User: The target is the ribosomal silencing factor RsfS from Eubacteriales, and the binder is a nanobody, numbered sequentially along the chain.
Target sequence: METYKELALEIAEFIDDKKGEDIIILDLRGKSSLTDFFVIATGLNDRNTAAIAHHVEDMLEKKGIEIHHKEGHRAGEWVVLDYIDIIVHIFNEEKREYYSIERIWQDAERIEPQFAKVN
Starting nanobody: DVQLVESGGGSVQAGGSLRLSCAASGKTSSIYSMGWFRQAPGKEREGVAAGNLLTGITYYADSVKGRFTVSLDNAENTVYLQMNSLKPEDTALYYCAAIGRFSFELLDPDKYDYWGQGTQVTVSS
The binding outcomes discussed here are computational estimates drawn from predicted structures and interfaces; none has been measured. The first mutant carries one substitution in CDR2, leucine 54 to isoleucine. How does it compare with the starting design?

Expert: Predicted affinity decreases, so the starting design stays the working design. In it, the binder's Leu54 sits against the target's Leu34 and Phe38, and its backbone hydrogen-bonds to the target's Trp105. Ile54 keeps all of this in the model and even reaches the target's Ile87. The contact list therefore doesn't explain the drop. Isoleucine is as greasy as leucine but branches closer to the backbone, so a poorer fit is a possible reason.

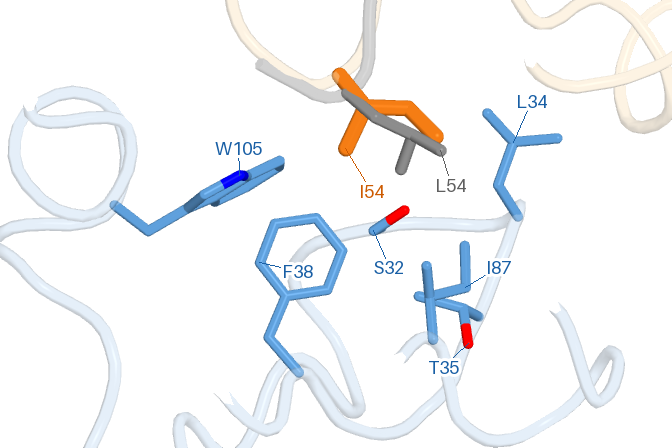
Leucine 54 to isoleucine, with the old side chain in gray, the new one in orange and target residues in blue, including Leu34, Phe38 and Trp105. The close-ups each come from a single predicted structure, whose polar contacts are dashed; the text goes by what most predictions agree on, which may be fewer bonds.

User: The next mutant has three substitutions: threonine 55 to isoleucine and isoleucine 57 to methionine in CDR2, and arginine 101 to phenylalanine in CDR3. What happens?

Expert: Predicted affinity increases, and this triple mutant becomes the working design. Thr55 touches the target's Trp78 and Ile101; Ile55 keeps both and adds Phe38. Met57 holds the same two partners as Ile57, the target's Trp78 and Tyr99. Arg101 makes only marginal contact with the target's His69, whereas Phe101 rests firmly against it. The likely theme is more nonpolar surface facing a largely nonpolar patch, though the three substitutions came together and their shares can't be separated. Nearby, the binder's Tyr32 gives up a hydrogen bond to the target's Asp82 and gains one to the backbone of Leu34.

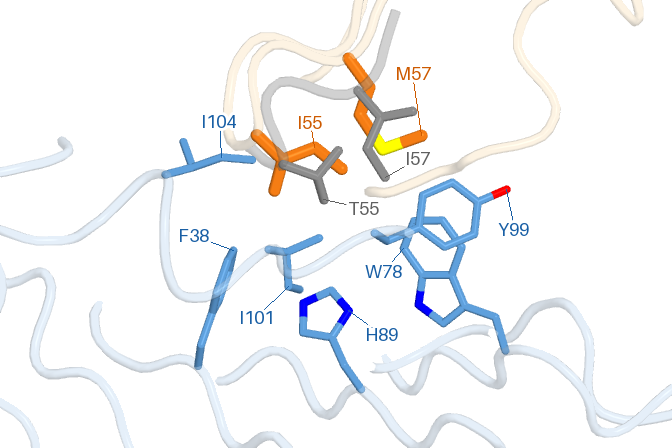
Threonine 55 to isoleucine and isoleucine 57 to methionine, beside the target's Phe38, Trp78, Tyr99 and Ile101.

User: On that new background, leucine 54 to isoleucine is tried again, now with serine 103 to tryptophan in CDR3. Does the partner change the picture?

Expert: Predicted affinity decreases, this time by a large margin, and the working design is unchanged. Before the substitutions, Leu54 covers the target's Leu34, Thr35 and Phe38, while Ser103 hydrogen-bonds to the target's Glu71. Afterwards the model can't place the binder with confidence, so there are no new contacts to interpret. Tryptophan is far bulkier than serine and may not fit beside Glu71. Ile54 was already unfavorable by itself in the earlier background, so both changes could contribute.

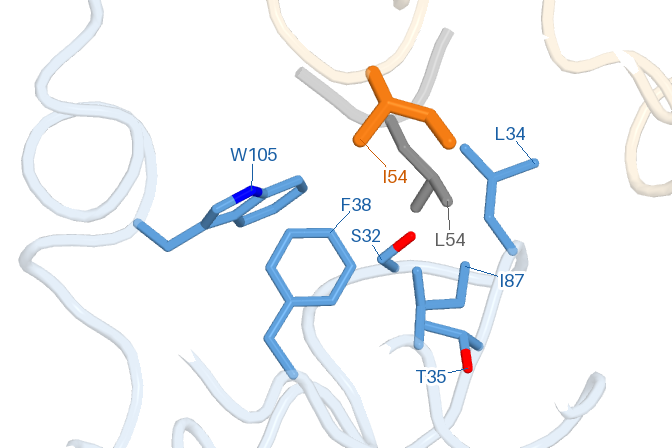
Leucine 54 to isoleucine, with the target's Leu34, Thr35, Phe38 and Trp105 nearby.

User: Now a single substitution in CDR3, phenylalanine 101 to leucine. Both side chains are hydrophobic. Is that enough?

Expert: Not by these predictions: predicted affinity decreases sharply, and Phe101 stays. In the working design it lies against the target's His69. With Leu101 no reliable binding pose emerges. Since this is the only change, the loss belongs to it. Leucine is nonpolar too, but it lacks the flat aromatic ring, which is probably what suits the histidine.

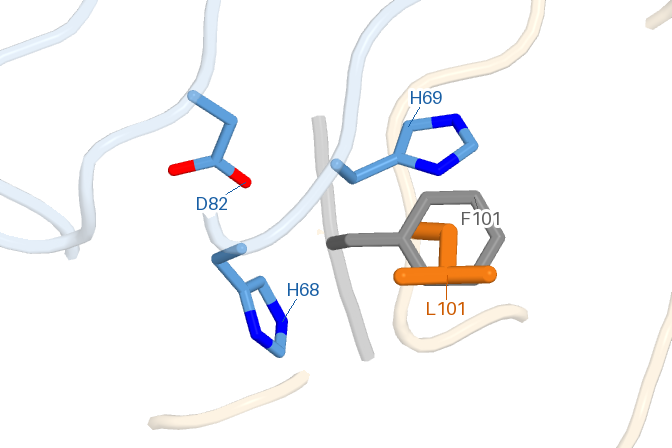
Phenylalanine 101 to leucine, near the target's His68 and His69.

User: The next mutant changes the residues on either side of Phe101: glycine 100 to phenylalanine and phenylalanine 102 to leucine. What do the predictions say?

Expert: Predicted affinity decreases by a large margin, so neither substitution is kept. Gly100 uses its backbone to hydrogen-bond to the target's His68. Phe102 reaches into a cluster formed by the target's Trp78, Val80, Asp82, Ile87 and His89, with a backbone hydrogen bond to Asp82. The double mutant has no dependable pose. A bulky side chain where glycine had none, and a smaller one where a ring filled the cluster, could each do harm; the pair doesn't reveal which matters more.

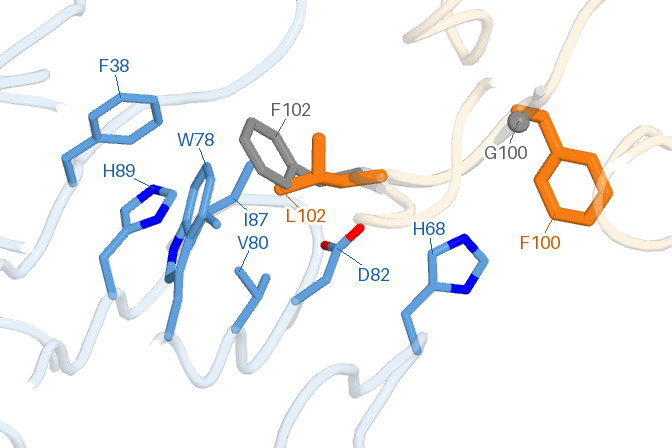
Glycine 100 to phenylalanine and phenylalanine 102 to leucine, laid onto the earlier design's pose, with the target's His68, Trp78, Val80 and His89.

User: Back to the first two loops: threonine 28 to alanine in CDR1, together with leucine 54 to phenylalanine in CDR2. Is a larger side chain at 54 an improvement?

Expert: Not in this mutant: predicted affinity decreases greatly, and the working design stands. Thr28 has no steady contact with the target, so its loss removes nothing visible. Leu54 has more at stake, with its packing on the target's Leu34, Thr35 and Phe38 and its backbone bond to Trp105. The mutant's pose is too uncertain to read. Phenylalanine may be too large for leucine's place, but the paired change leaves that open.

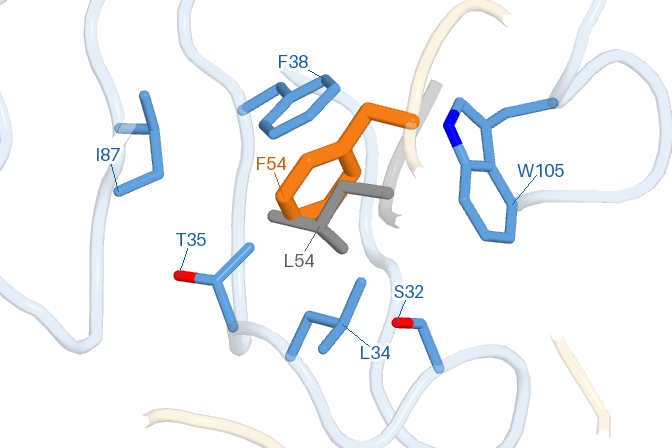
Leucine 54 to phenylalanine, near the target's Leu34, Thr35, Phe38 and Trp105.

User: Next comes phenylalanine 104 to methionine in CDR3, which exchanges a ring for a flexible chain. How does that fare?

Expert: Predicted affinity is essentially unchanged, and Phe104 is retained. Both side chains pack on the target's Glu71, Trp78 and Val80, and both residues keep a backbone hydrogen bond to Glu71. The neighboring Glu105 of the binder loses its own backbone bond to Glu71, apparently at little cost. Methionine is also large and nonpolar, which probably explains why it can stand in here.

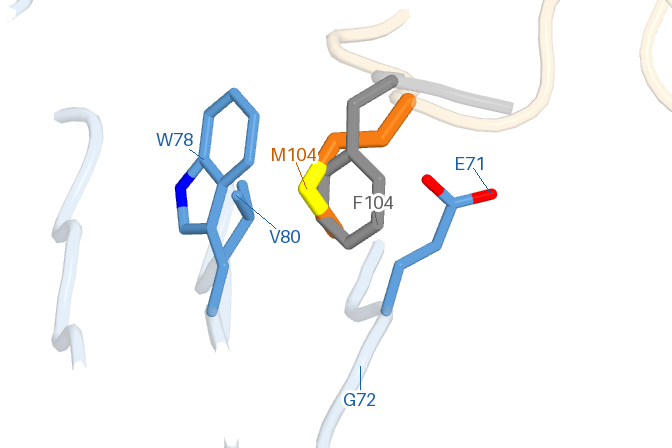
Phenylalanine 104 to methionine, against the target's Glu71, Trp78 and Val80.

User: The following mutant alters the residues flanking position 104: serine 103 to aspartate and glutamate 105 to glycine. One acid arrives and another leaves. What is the result?

Expert: Predicted affinity decreases by a wide margin, and both original residues remain. Ser103 hydrogen-bonds to the target's Glu71. Glu105 also contacts Glu71, through packing and a backbone hydrogen bond, despite the two like charges. The mutant yields no trustworthy pose. Asp103 would bring a negative charge toward an acidic residue, a plausible source of repulsion, but the change at 105 could matter as well.

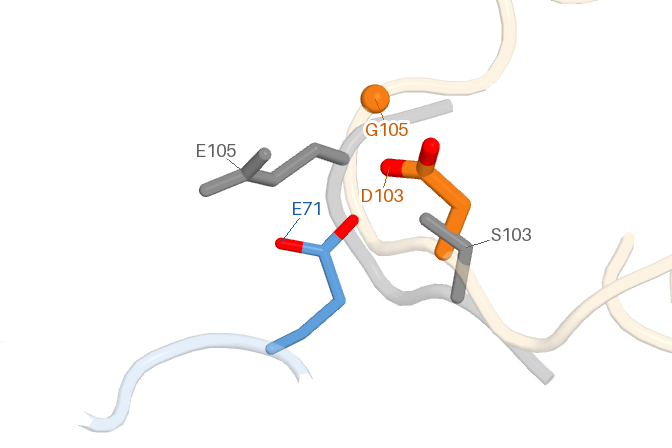
Serine 103 to aspartate and glutamate 105 to glycine, near the target's Glu71.

User: Position 104 again, this time phenylalanine 104 to tyrosine. What does the added hydroxyl do?

Expert: Predicted affinity increases, and Tyr104 enters the working design. It preserves everything Phe104 had: packing on the target's Glu71, Trp78 and Val80, and the backbone bond to Glu71. The one listed addition is a hydrogen bond from its side chain to the backbone of the target's Trp78. As a single substitution it makes a clean comparison, and that extra polar contact is the likely reason for the gain.

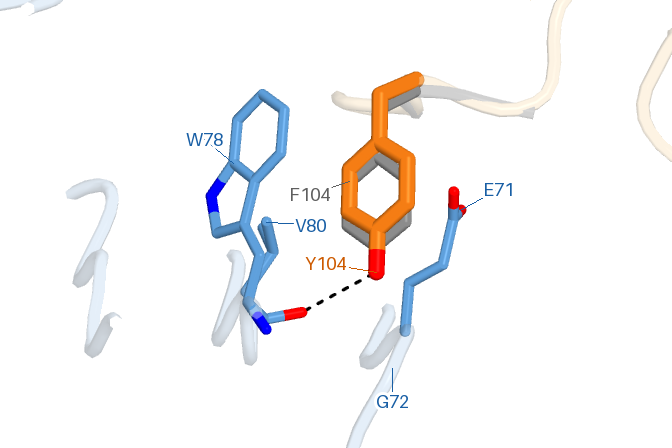
Phenylalanine 104 to tyrosine, with the target's Glu71, Gly72, Trp78 and Val80.

User: Two more CDR2 positions change next: leucine 53 to arginine and tyrosine 59 to glycine. How does this mutant rank?

Expert: Predicted affinity increases, so both substitutions are carried forward. Leu53 only grazes the target's Leu34, while the longer Arg53 packs against it. Position 59 has no steady contact with the target as either tyrosine or glycine. The added reach of arginine may help, but one new contact is thin evidence, and the pair can't be divided.

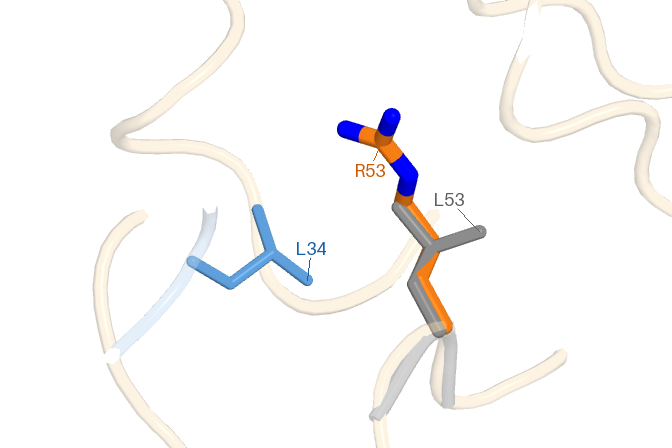
Leucine 53 to arginine, beside the target's Leu34.

User: Phenylalanine 101 to isoleucine comes next, in the updated design. Does this branched side chain serve?

Expert: Predicted affinity decreases strongly, and Phe101 is kept once more. Here the pose is readable: Ile101 still touches the target's His69 and adds His68. Elsewhere, the binder's Ile55 loses its contact with the target's Ile104. That seems small beside so large a drop, so the contacts explain it only in part. Like leucine, isoleucine lacks an aromatic ring, which fits the idea that the ring matters here.

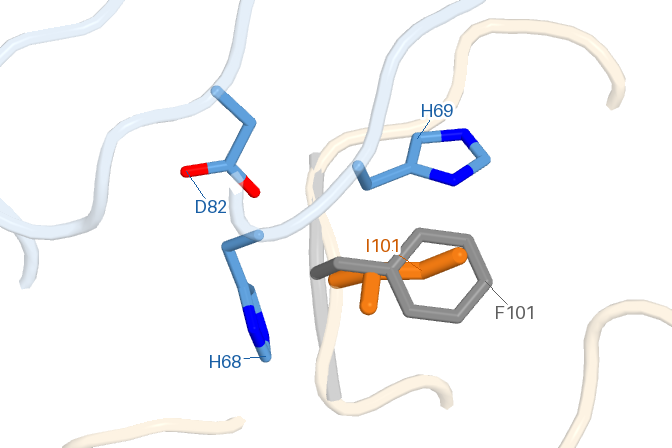
Phenylalanine 101 to isoleucine, near the target's His68 and His69.

User: The next mutant combines methionine 57 to proline with tyrosine 104 to phenylalanine. What follows?

Expert: Predicted affinity decreases by a large amount, and the working design holds. Met57 packs on the target's Trp78 and Tyr99; Pro57 has no steady contact with either. Phe104 keeps the packing of Tyr104 but loses the side-chain hydrogen bond to the backbone of Trp78. The reverse substitution at 104 was favorable alone, so undoing it probably costs something. Proline's short, rigid ring is a plausible second cause, though it was not tested separately.

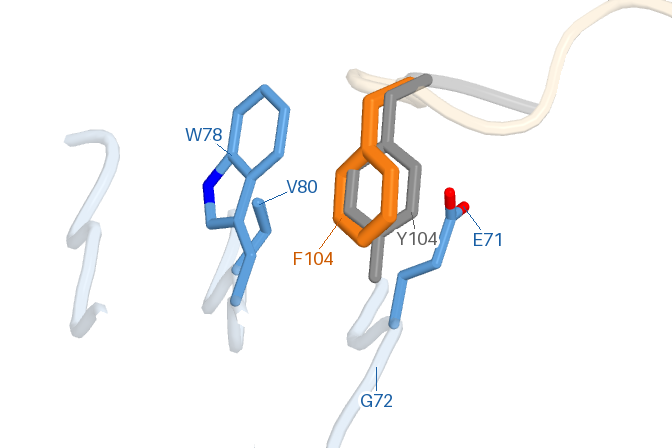
Tyrosine 104 to phenylalanine, with the target's Glu71, Trp78 and Val80.

User: What about asparagine 52 to glutamine in CDR2, which lengthens the side chain but keeps its amide?

Expert: Predicted affinity stays about the same, so Asn52 remains. Neither residue has a steady contact with the target, which agrees with the flat result. The model does lose a hydrogen bond from the binder's Tyr32 to the backbone of the target's Ile84, yet the ranking hardly responds.

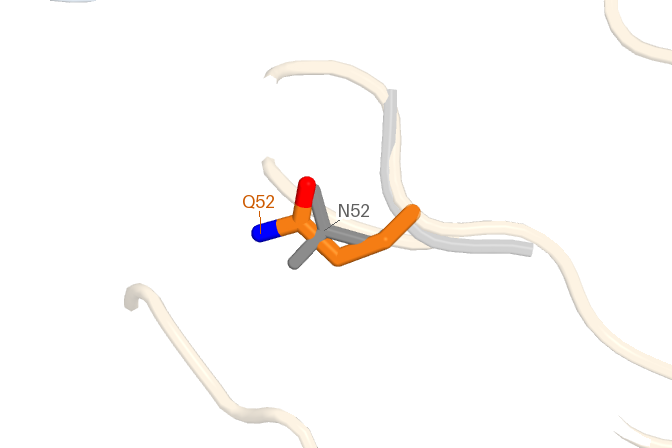
Asparagine 52 to glutamine, a position with no target residue close enough to be drawn.

User: Next, leucine 54 to phenylalanine returns, paired with tyrosine 104 to phenylalanine. What is predicted?

Expert: Predicted affinity decreases greatly, and neither substitution is adopted. Phe54 still packs on the target's Leu34, Thr35 and Phe38 and now touches the side of Trp105, but the backbone hydrogen bond to Trp105 disappears. Phe104 again lacks the bond to the backbone of Trp78. The binder's Tyr32 also loses contacts with the target's Ile84 and Ile87. More ring surface seems not to repay the lost hydrogen bonds, although the share of each substitution is unresolved.

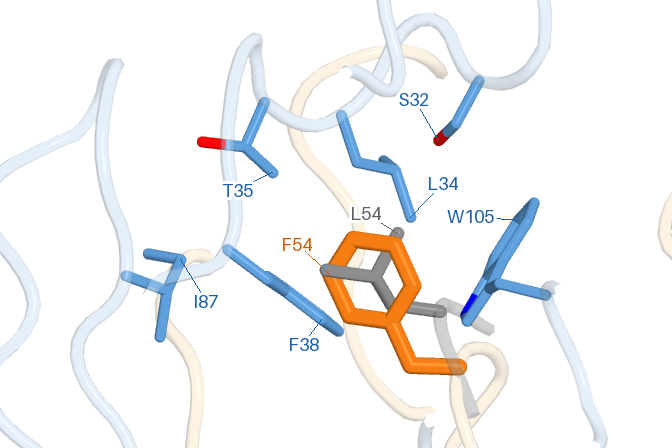
Leucine 54 to phenylalanine, near the target's Leu34, Thr35, Phe38 and Trp105.

User: Another mutant makes three substitutions: isoleucine 55 to tyrosine, phenylalanine 101 to serine and phenylalanine 102 to histidine. How does it do?

Expert: Predicted affinity decreases by a large margin, leaving the working design as it was. Ile55 packs on the target's Phe38, Trp78, Ile101 and Ile104; Phe101 on His69; and Phe102 on Trp78, Val80, Ile87 and His89. The mutant has no confident pose. All three replacements are more polar than what they replace, which probably suits these surfaces poorly, but the blame can't be assigned to any one.

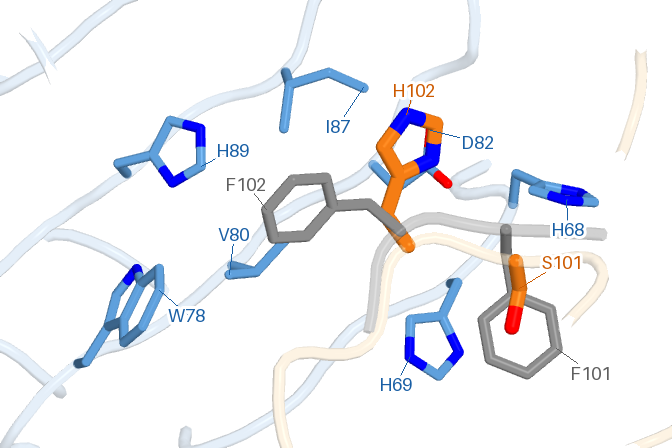
Phenylalanine 101 to serine and phenylalanine 102 to histidine, near the target's His69, Trp78, Val80 and His89.

User: Which design is best overall, then?

Expert: It is the working design with arginine 53, isoleucine 55, methionine 57, glycine 59, phenylalanine 101 and tyrosine 104. Its predicted affinity is far above that of the starting nanobody, and its modelled interface is confident.
Final nanobody: DVQLVESGGGSVQAGGSLRLSCAASGKTSSIYSMGWFRQAPGKEREGVAAGNRLIGMTGYADSVKGRFTVSLDNAENTVYLQMNSLKPEDTALYYCAAIGFFSYELLDPDKYDYWGQGTQVTVSS

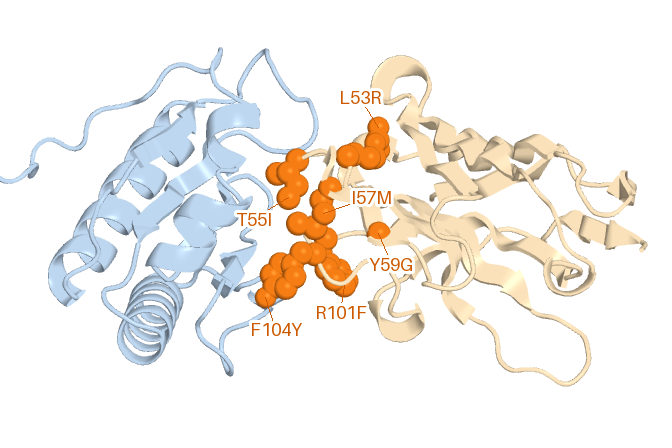
The whole final complex, with the target in pale blue, the binder in pale orange and the side chains that differ from the start as orange spheres.

User: What does this target want from a binder?

Expert: The predictions favor a nonpolar core with a few well-placed hydrogen bonds.

In CDR2, keep leucine at 54: isoleucine lowers predicted affinity by itself, and phenylalanine fails in both pairings tried. Isoleucine at 55 and methionine at 57 suit the target's Trp78 and its neighbors, though they arrived together with Phe101. Proline at 57 is best avoided, with the caution that it was tested only in a pair. Arginine at 53 is promising but likewise unisolated.

In CDR3, position 101 calls for phenylalanine against the target's His69; leucine and isoleucine each cause a large predicted loss alone. Phenylalanine at 102 fills the cluster around Trp78, Val80, Ile87 and His89, and mutants with leucine or histidine there do badly, always alongside other changes. At 104, a large side chain is needed, and tyrosine is favored over phenylalanine for its extra hydrogen bond, with methionine about equal to phenylalanine.

Around the target's Glu71, keep the small, polar Ser103, and be wary of added bulk or negative charge there. The binder's Lys111 forms a salt bridge with Glu71 in the final model, so a positive charge within reach of that acid looks worth preserving.